# Mutating a minibinder against a Bacteroidales helix-turn-helix protein

The target is a helix-turn-helix domain-containing protein from Bacteroidales, or possibly one domain of it.

Target sequence: EAWLEWSRNIALSLVEYMESNGLNRNGLAERLGGSPQYISKILSGKVNFSFKSIAELEQKLNIKLLDVLELA

Starting 80-residue minibinder: EKFPKKEKKFSKRIIKLLSRLKKKYGKPALDAIKKYYKKFEKKKDYKKAFKLALHYIAAIIDNPEDEKKGEKILEKILKQ

The predicted pose of the binder on its target:
């Protein structure tokens, strides 16, 4: 279940981004070109991200997610 | 020591985030959540600690003016 820990780490990073930028789930969805439902799914901490989807998040938000995945 | 290193970094980030939200919105329930989060962390119940942290924080960010919604979510999580 290590991938669940990675999923939760990404979710936390996105919540930190939301707080730092004054965004709620709708605002984050607008930046990603997605829906608030997609954001809620990510924040559940149960999403199995592909490397491609992680790269897209990093590009659209200009953040580093892979650095947080190397936490062990 | 090194065993909870990942959980320590994760916990530190969550506590920092809760402190920032308290500064920003001034909600008294954020102190209670911090206390309960540390209690679950001490028990090594990281699943419950995560559930408490992210569900409540997301609710606060979504509805920062609605303290009652945040309190209801806290009570709901704590009764599980």
């Amino acid at each position: 279940e290590a991938w669940l820990e990675w999923s939760r780490n990404i979710a936390l990073s996105l919540v930190e981004y939301m707080e730092s930028n004054g965004l709620n789930r709708n605002g984050l969805a607008e930046r990603l070109g997605g829906s608030p439902q997609y954001i809620s799914k990510i924040l559940s901490g149960k999403v199995n991200f592909s490397f491609k989807s992680i790269a897209e998040l990093e590009q659209k938000l200009n953040i580093k997610l892979l650095d947080v995945l190397e936490l062990a | 020591e090194k065993f909870p290193k990942k959980e320590k970094k994760f916990s530190k980030r969550i506590i920092k985030l809760l402190s920032r939200l308290k500064k920003k919105y001034g909600k008294p329930a954020l102190d209670a959540i911090k206390k309960y989060y540390k209690k679950f962390e001490k028990k090594k119940d990281y699943k419950k600690a995560f559930k408490l942290a992210l569900h409540y924080i997301a609710a606060i960010i979504d509805n920062p003016e609605d303290e009652k919604k945040g309190e209801k979510i806290l009570e709901k999580i704590l009764k599980q």

The site runs mainly along one target helix, where nonpolar A11, L12, V15 and M18 lie among charged E5, R8, E16 and E19. Target R25 and the segment from L43 to K46 border this patch. The binder approaches with helices 1 and 3.

All structures and outcomes here are computed predictions, and none comes from laboratory measurement. Every mutation is in the binder, and each mutant is compared with the baseline, the best design up to that point.

## L17→Y, R20→T, L21→F and F50→N

Once L17→Y, R20→T, L21→F and F50→N are introduced, the predicted interaction weakens. The three original helix 1 residues surround target E19, with R20 forming a salt bridge, while F50 in helix 3 lies against target R8 and G45. The mutant cannot be placed reliably, so the cause is uncertain. The starting design remains the baseline.

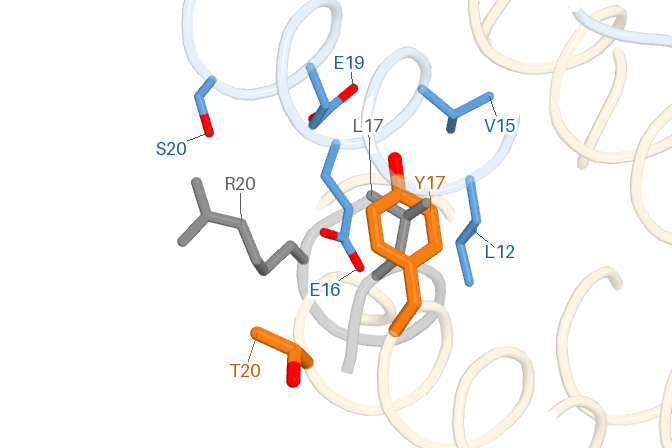
L17→Y and R20→T near target E16 and E19, with old side chains gray, new ones orange and target residues blue. Each close-up shows one of several predicted models, with close polar atoms joined by dashes; a bond that most other predictions lack is treated as absent in the text.

## K6→R, K34→I and L54→I

If K6→R, K34→I and L54→I are applied, binding is expected to go up. In helix 1, position 6 trades a salt bridge with target E5 for contact with target L71. Position 34, in helix 2, makes no lasting contact. In helix 3, I54 keeps target L12 and V15 but releases A11, while binder F50 gains target A11 and S44. The reshaped side chain may give the ring room to settle. All three mutations carry forward.

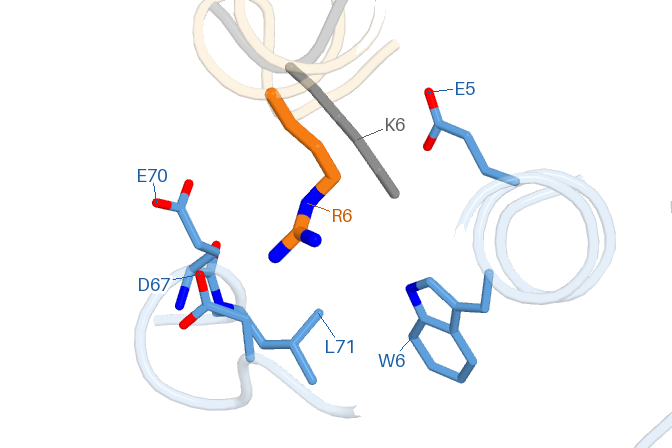
K6→R near target E5 and L71.

## E7→Q, F10→I and R13→Q

The combination of E7→Q, F10→I and R13→Q is predicted to reduce affinity relative to the baseline. Q7 removes a like charge near target E5, but I10 loses target R8 and L12. Q13 gives up hydrogen bonds to target N9 and S13 and a salt bridge to E16. These helix 1 losses probably outweigh any relief of repulsion.

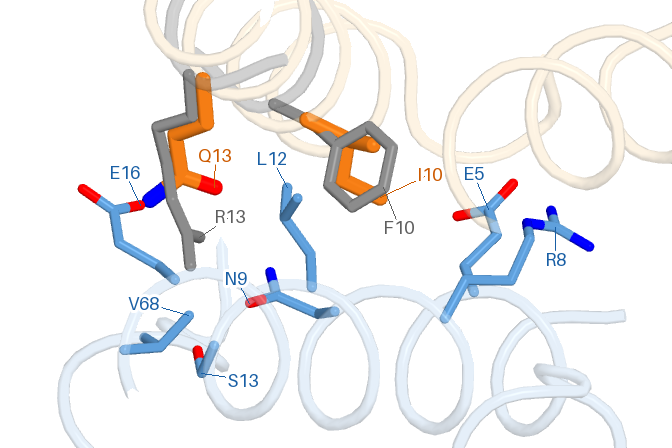
R13→Q and F10→I near target N9, L12, S13 and E16.

## A58→V

A58→V yields a tighter predicted binder. Alanine at this helix 3 position only grazes target R25, whereas valine rests against it. The added methyl groups probably fill a gap beside the arginine, whose long stem offers a nonpolar surface despite its charged tip. V58 joins the baseline.

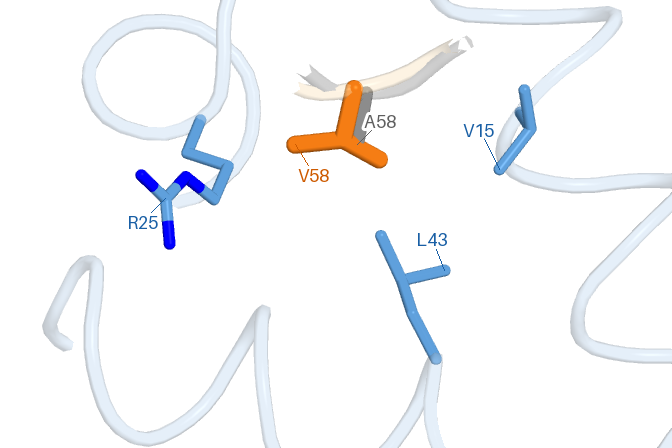
A58→V near target V15, R25 and L43.

## R6→M and K47→V

Once R6→M and K47→V are introduced, the modelled interaction persists essentially unaltered. R6, which pairs with target E5 in this baseline, gives way to methionine lying against target E5 and W6. Position 47 in helix 3 stays marginal. Packing may offset the lost salt bridge, and neither mutation is kept.

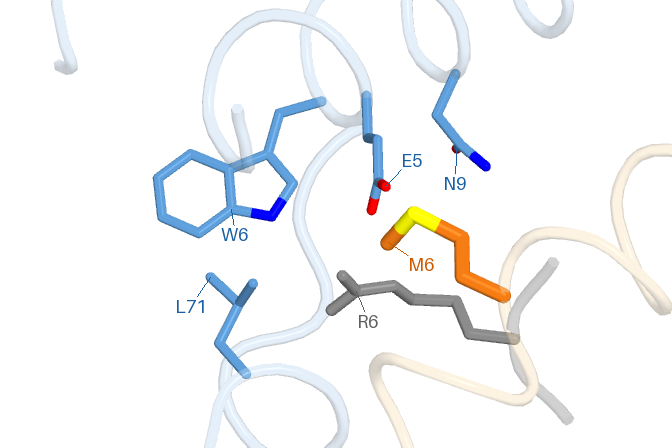
R6→M near target E5 and W6.

## K47→S

If K47→S is applied, predicted binding stays flat. Lysine only brushes target L4 and R8, and serine only brushes target K46, so there seems little to gain or lose. The baseline stands.

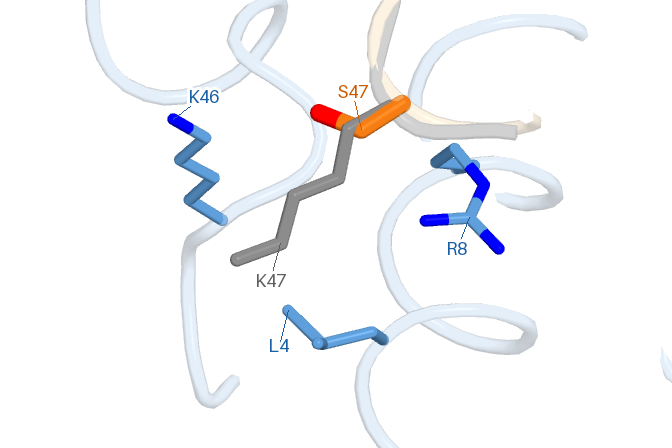
K47→S near target L4, R8 and K46.

## F10→L and I61→L

Compared with the baseline, F10→L with I61→L is predicted to enhance affinity. L10 keeps target R8, N9 and L12, so these contacts need no aromatic ring. In helix 3, position 61 keeps target E19 and exchanges polar N24 for M18, plausibly a better partner for a hydrocarbon side chain. Both mutations are kept, although their contributions cannot be separated.

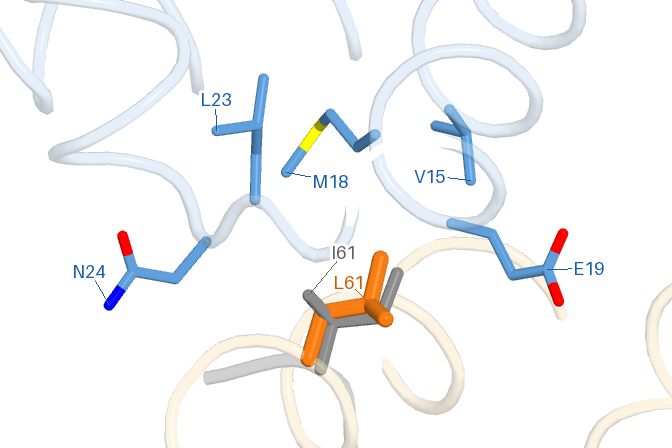
I61→L near target M18, E19 and N24.

## R6→I, I14→L, I54→W and D62→Q

Applying R6→I, I14→L, I54→W and D62→Q yields a far looser predicted binder, with no dependable binding geometry. In the baseline, R6, I14 and I54 meet target E5, L12 and V15 respectively, and D62 in helix 3 holds target R25 by a salt bridge and a hydrogen bond to its backbone. Tryptophan may overcrowd the interface, and glutamine lacks the charge that complements arginine.

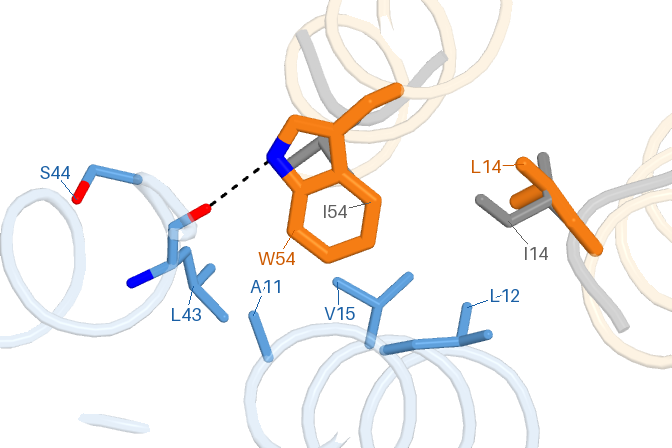
I54→W and I14→L near target L12 and V15.

## E1→N, E7→Q and K47→S

Once E1→N, E7→Q and K47→S are introduced, the predicted interaction strengthens. Terminal position 1 has no lasting contact, and S47 remains peripheral. Q7 gives up a salt bridge with target R8 and a backbone hydrogen bond with target E5, but also removes a negative charge beside that glutamate. Binder F50 regains target S44, a contact absent from the baseline. Reduced repulsion may help, though no mutant isolates it. All three carry forward.

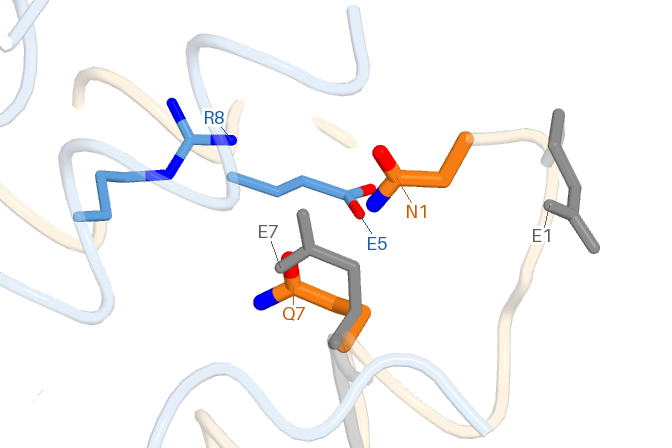
E7→Q and E1→N with target E5 and R8.

## I14→Y, K24→R and Y46→F

If I14→Y, K24→R and Y46→F are applied, binding is expected to go down. Positions 24 and 46 stay at the fringe. In helix 1, Y14 keeps target L12 and adds a hydrogen bond to the backbone of target R8, but binder L10 loses its contact with that arginine. The bulky ring may disturb more packing than its new bond repays.

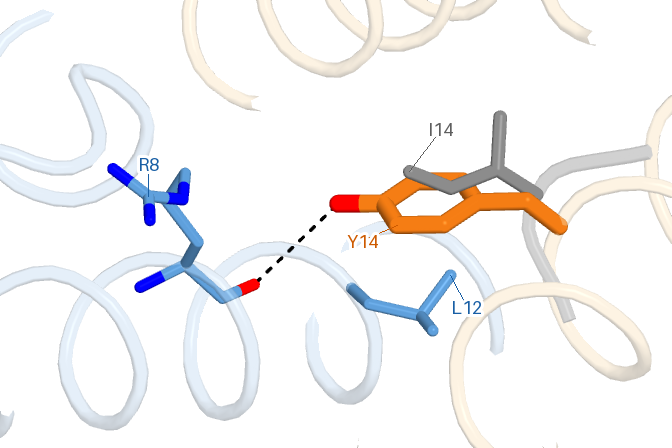
I14→Y near target R8 and L12.

## R6→K, F50→Y and I54→K

Relative to the baseline, R6→K, F50→Y and I54→K are predicted to reduce affinity. K6 loses the salt bridge to target E5. Y50 releases target A11 and hydrogen bonds to the backbone of target L43. K54 leaves target V15 for L43, and placing a charge in this nonpolar patch is a likely cost.

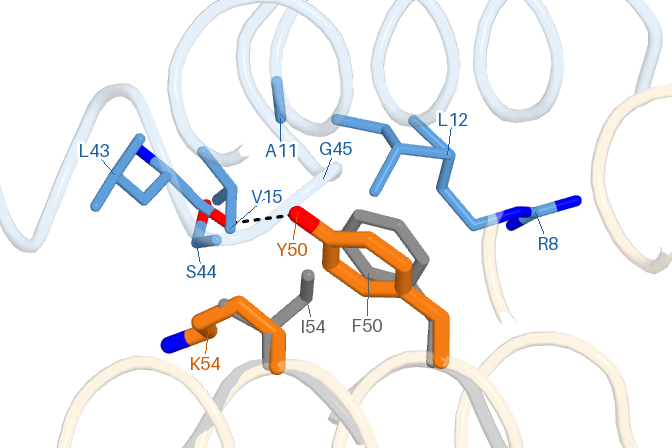
F50→Y and I54→K near target A11, V15 and L43.

## R6→K, L10→F and F50→Y

Applying R6→K, L10→F and F50→Y yields a binder predicted to be about equivalent to the baseline, which is retained. F10 covers the same target residues as leucine, K6 again loses its salt bridge, and Y50 again trades target A11 for the hydrogen bond. Their tolerance here suggests that I54→K is the main liability in the preceding mutant.

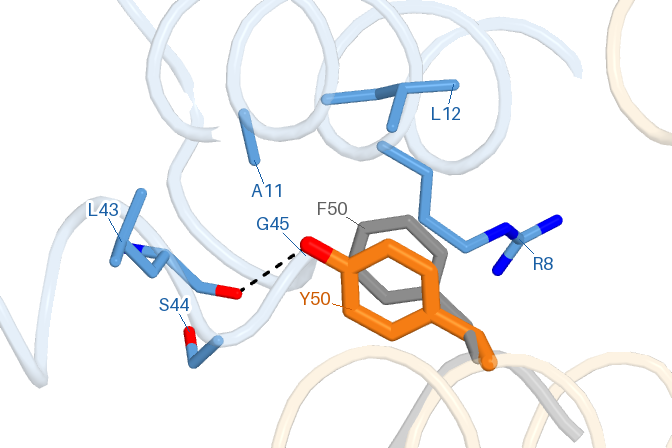
F50→Y near target R8, A11 and L43.

## R13→N, Y46→G and I54→E

Once R13→N, Y46→G and I54→E are introduced, the computed interaction weakens sharply, and no reliable complex emerges. Asparagine is probably too short to span target N9, S13 and E16, and glutamate is a poor partner for target V15. Y46 only skims target R8, but glycine could destabilize helix 3.

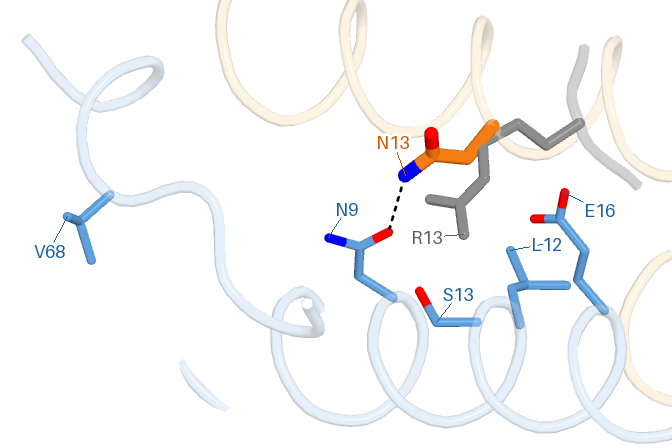
R13→N near target N9, S13 and E16.

## E41→V, S47→K and I54→V

If E41→V, S47→K and I54→V are applied, predicted binding stays about level. Position 41 in helix 2 is outside the interface, K47 approaches the like-charged target K46, and V54 only just reaches target V15 and L43. A smaller nonpolar residue thus appears tolerable at position 54. None is adopted.

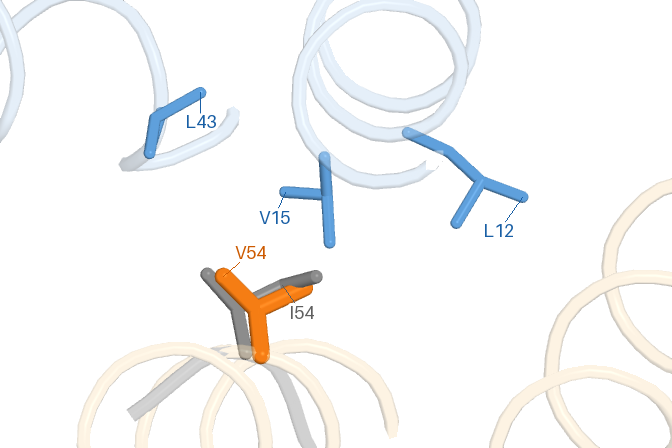
I54→V near target V15 and L43.

## Q7→L, R13→S and I57→F

Against the baseline, Q7→L, R13→S and I57→F are predicted to reduce affinity greatly. L7 gains target E5, but serine at position 13 loses the arginine's hydrogen bonds and salt bridge. F57 in helix 3 keeps target V15 while binder I54 loses it, perhaps crowded out by the ring.

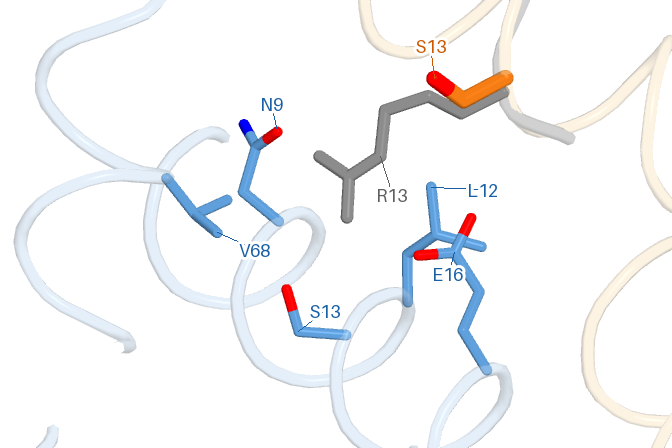
R13→S near target N9, L12, S13 and E16.

## F3→Y, L30→A, Y37→H and I73→V

Applying F3→Y, L30→A, Y37→H and I73→V yields a tighter predicted binder. Y3, in the N-terminal loop, settles against target A2, where phenylalanine has no stable contact. The other mutations lie in helices 2 and 4, outside the interface, so the contacts say nothing of their share. All four enter the baseline.

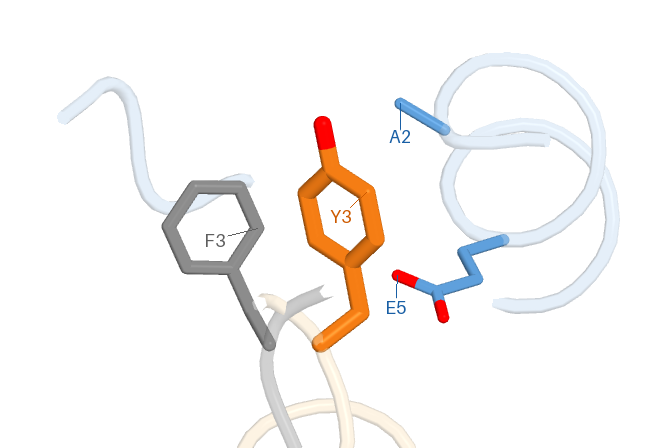
F3→Y near target A2 and E5.

## R13→Q, F50→L and L61→E

Once R13→Q, F50→L and L61→E are introduced, the predicted interaction weakens severely, and the binder's placement becomes uncertain. Glutamine cannot form the salt bridge to target E16, and leucine may cover target R8, A11, S44 and G45 less well than a ring. E61 would bring a negative charge to target M18 and E19.

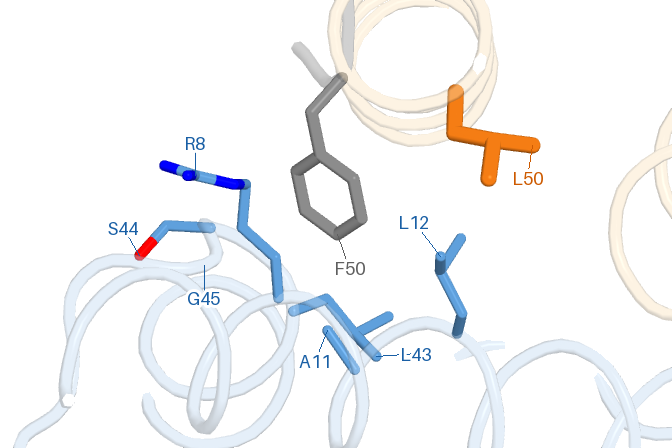
F50→L near target R8, A11, S44 and G45.

## R13→N, Y46→D and L61→N

If R13→N, Y46→D and L61→N are applied, binding is expected to fall steeply. The binder shifts, with N13 leaving its polar partners for target R8, and N61 leaving target M18 and E19 for N24. Binder L10 and I14 both lose target L12. A new salt bridge from D46 to target R8 apparently cannot compensate.

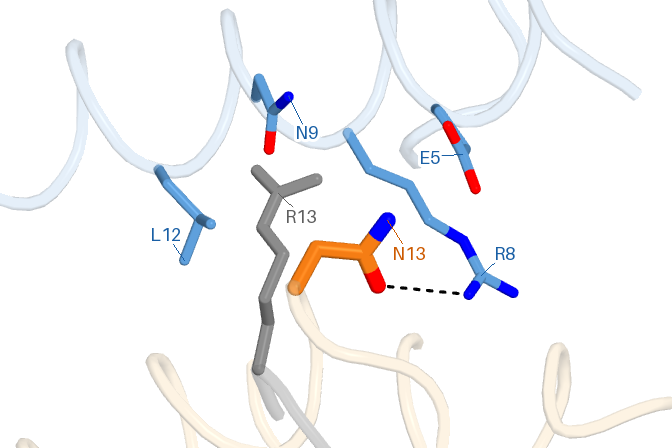
R13→N near target R8, N9 and L12, with the old binder overlaid on the new pose.

## H37→F and S47→K

Compared with the baseline, H37→F with S47→K is predicted to preserve affinity. Position 37 remains out of contact, and K47 drops serine's faint contacts with target R8 and K46. Binder F50 loses target S44 at no evident cost. Neither mutation is kept.

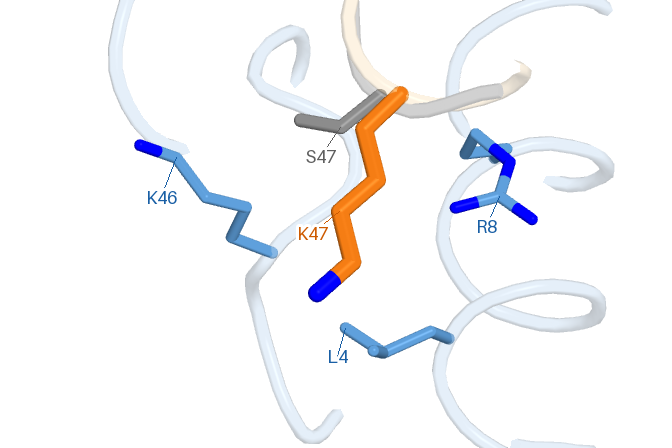
S47→K with target L4, R8 and K46.

## The final design and what the target favors

The best design carries E1→N, F3→Y, K6→R, E7→Q, F10→L, L30→A, K34→I, Y37→H, K47→S, L54→I, A58→V, I61→L and I73→V. It is predicted to bind far better than the starting design, and its interface is modelled with confidence.

Final sequence: NKYPKRQKKLSKRIIKLLSRLKKKYGKPAADAIIKYHKKFEKKKDYSKAFKLAIHYIVAILDNPEDEKKGEKVLEKILKQ

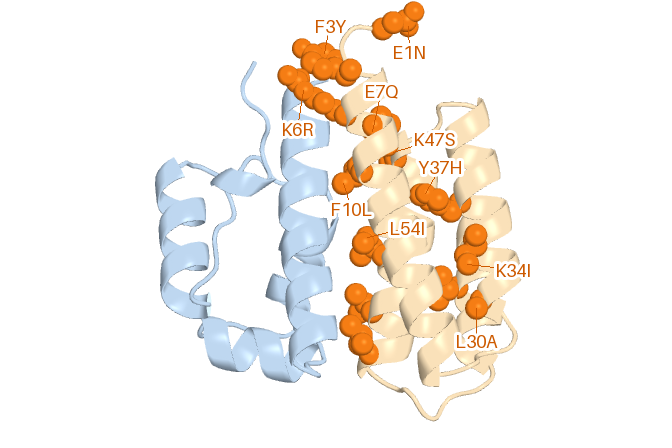
The final complex, with the target pale blue, the binder pale orange and side chains that differ from the start as orange spheres.

The predictions favor a nonpolar center of medium-sized side chains: binder L10 and I14 on target L12, I54 and I57 on target V15, and L61 on target M18. Phenylalanine also appears acceptable at position 10. Position 50 suits an aromatic ring against target R8 and G45, and valine at position 58, against target R25, is the one gain traced to a single mutation.

Around this center, they favor complementary charges. Binder R13 links target N9, S13 and E16, while binder K9, R20 and D62 pair with target E70, E19 and R25 respectively. Positions 6 and 47 are more permissive.

The predictions argue against replacing R13, putting a charge or tryptophan at position 54, making position 61 polar, or adding rings at positions 14 and 57. Each of these changes occurs only alongside others, so each warning is an inference, best supported for R13, where every replacement accompanies weaker predicted binding.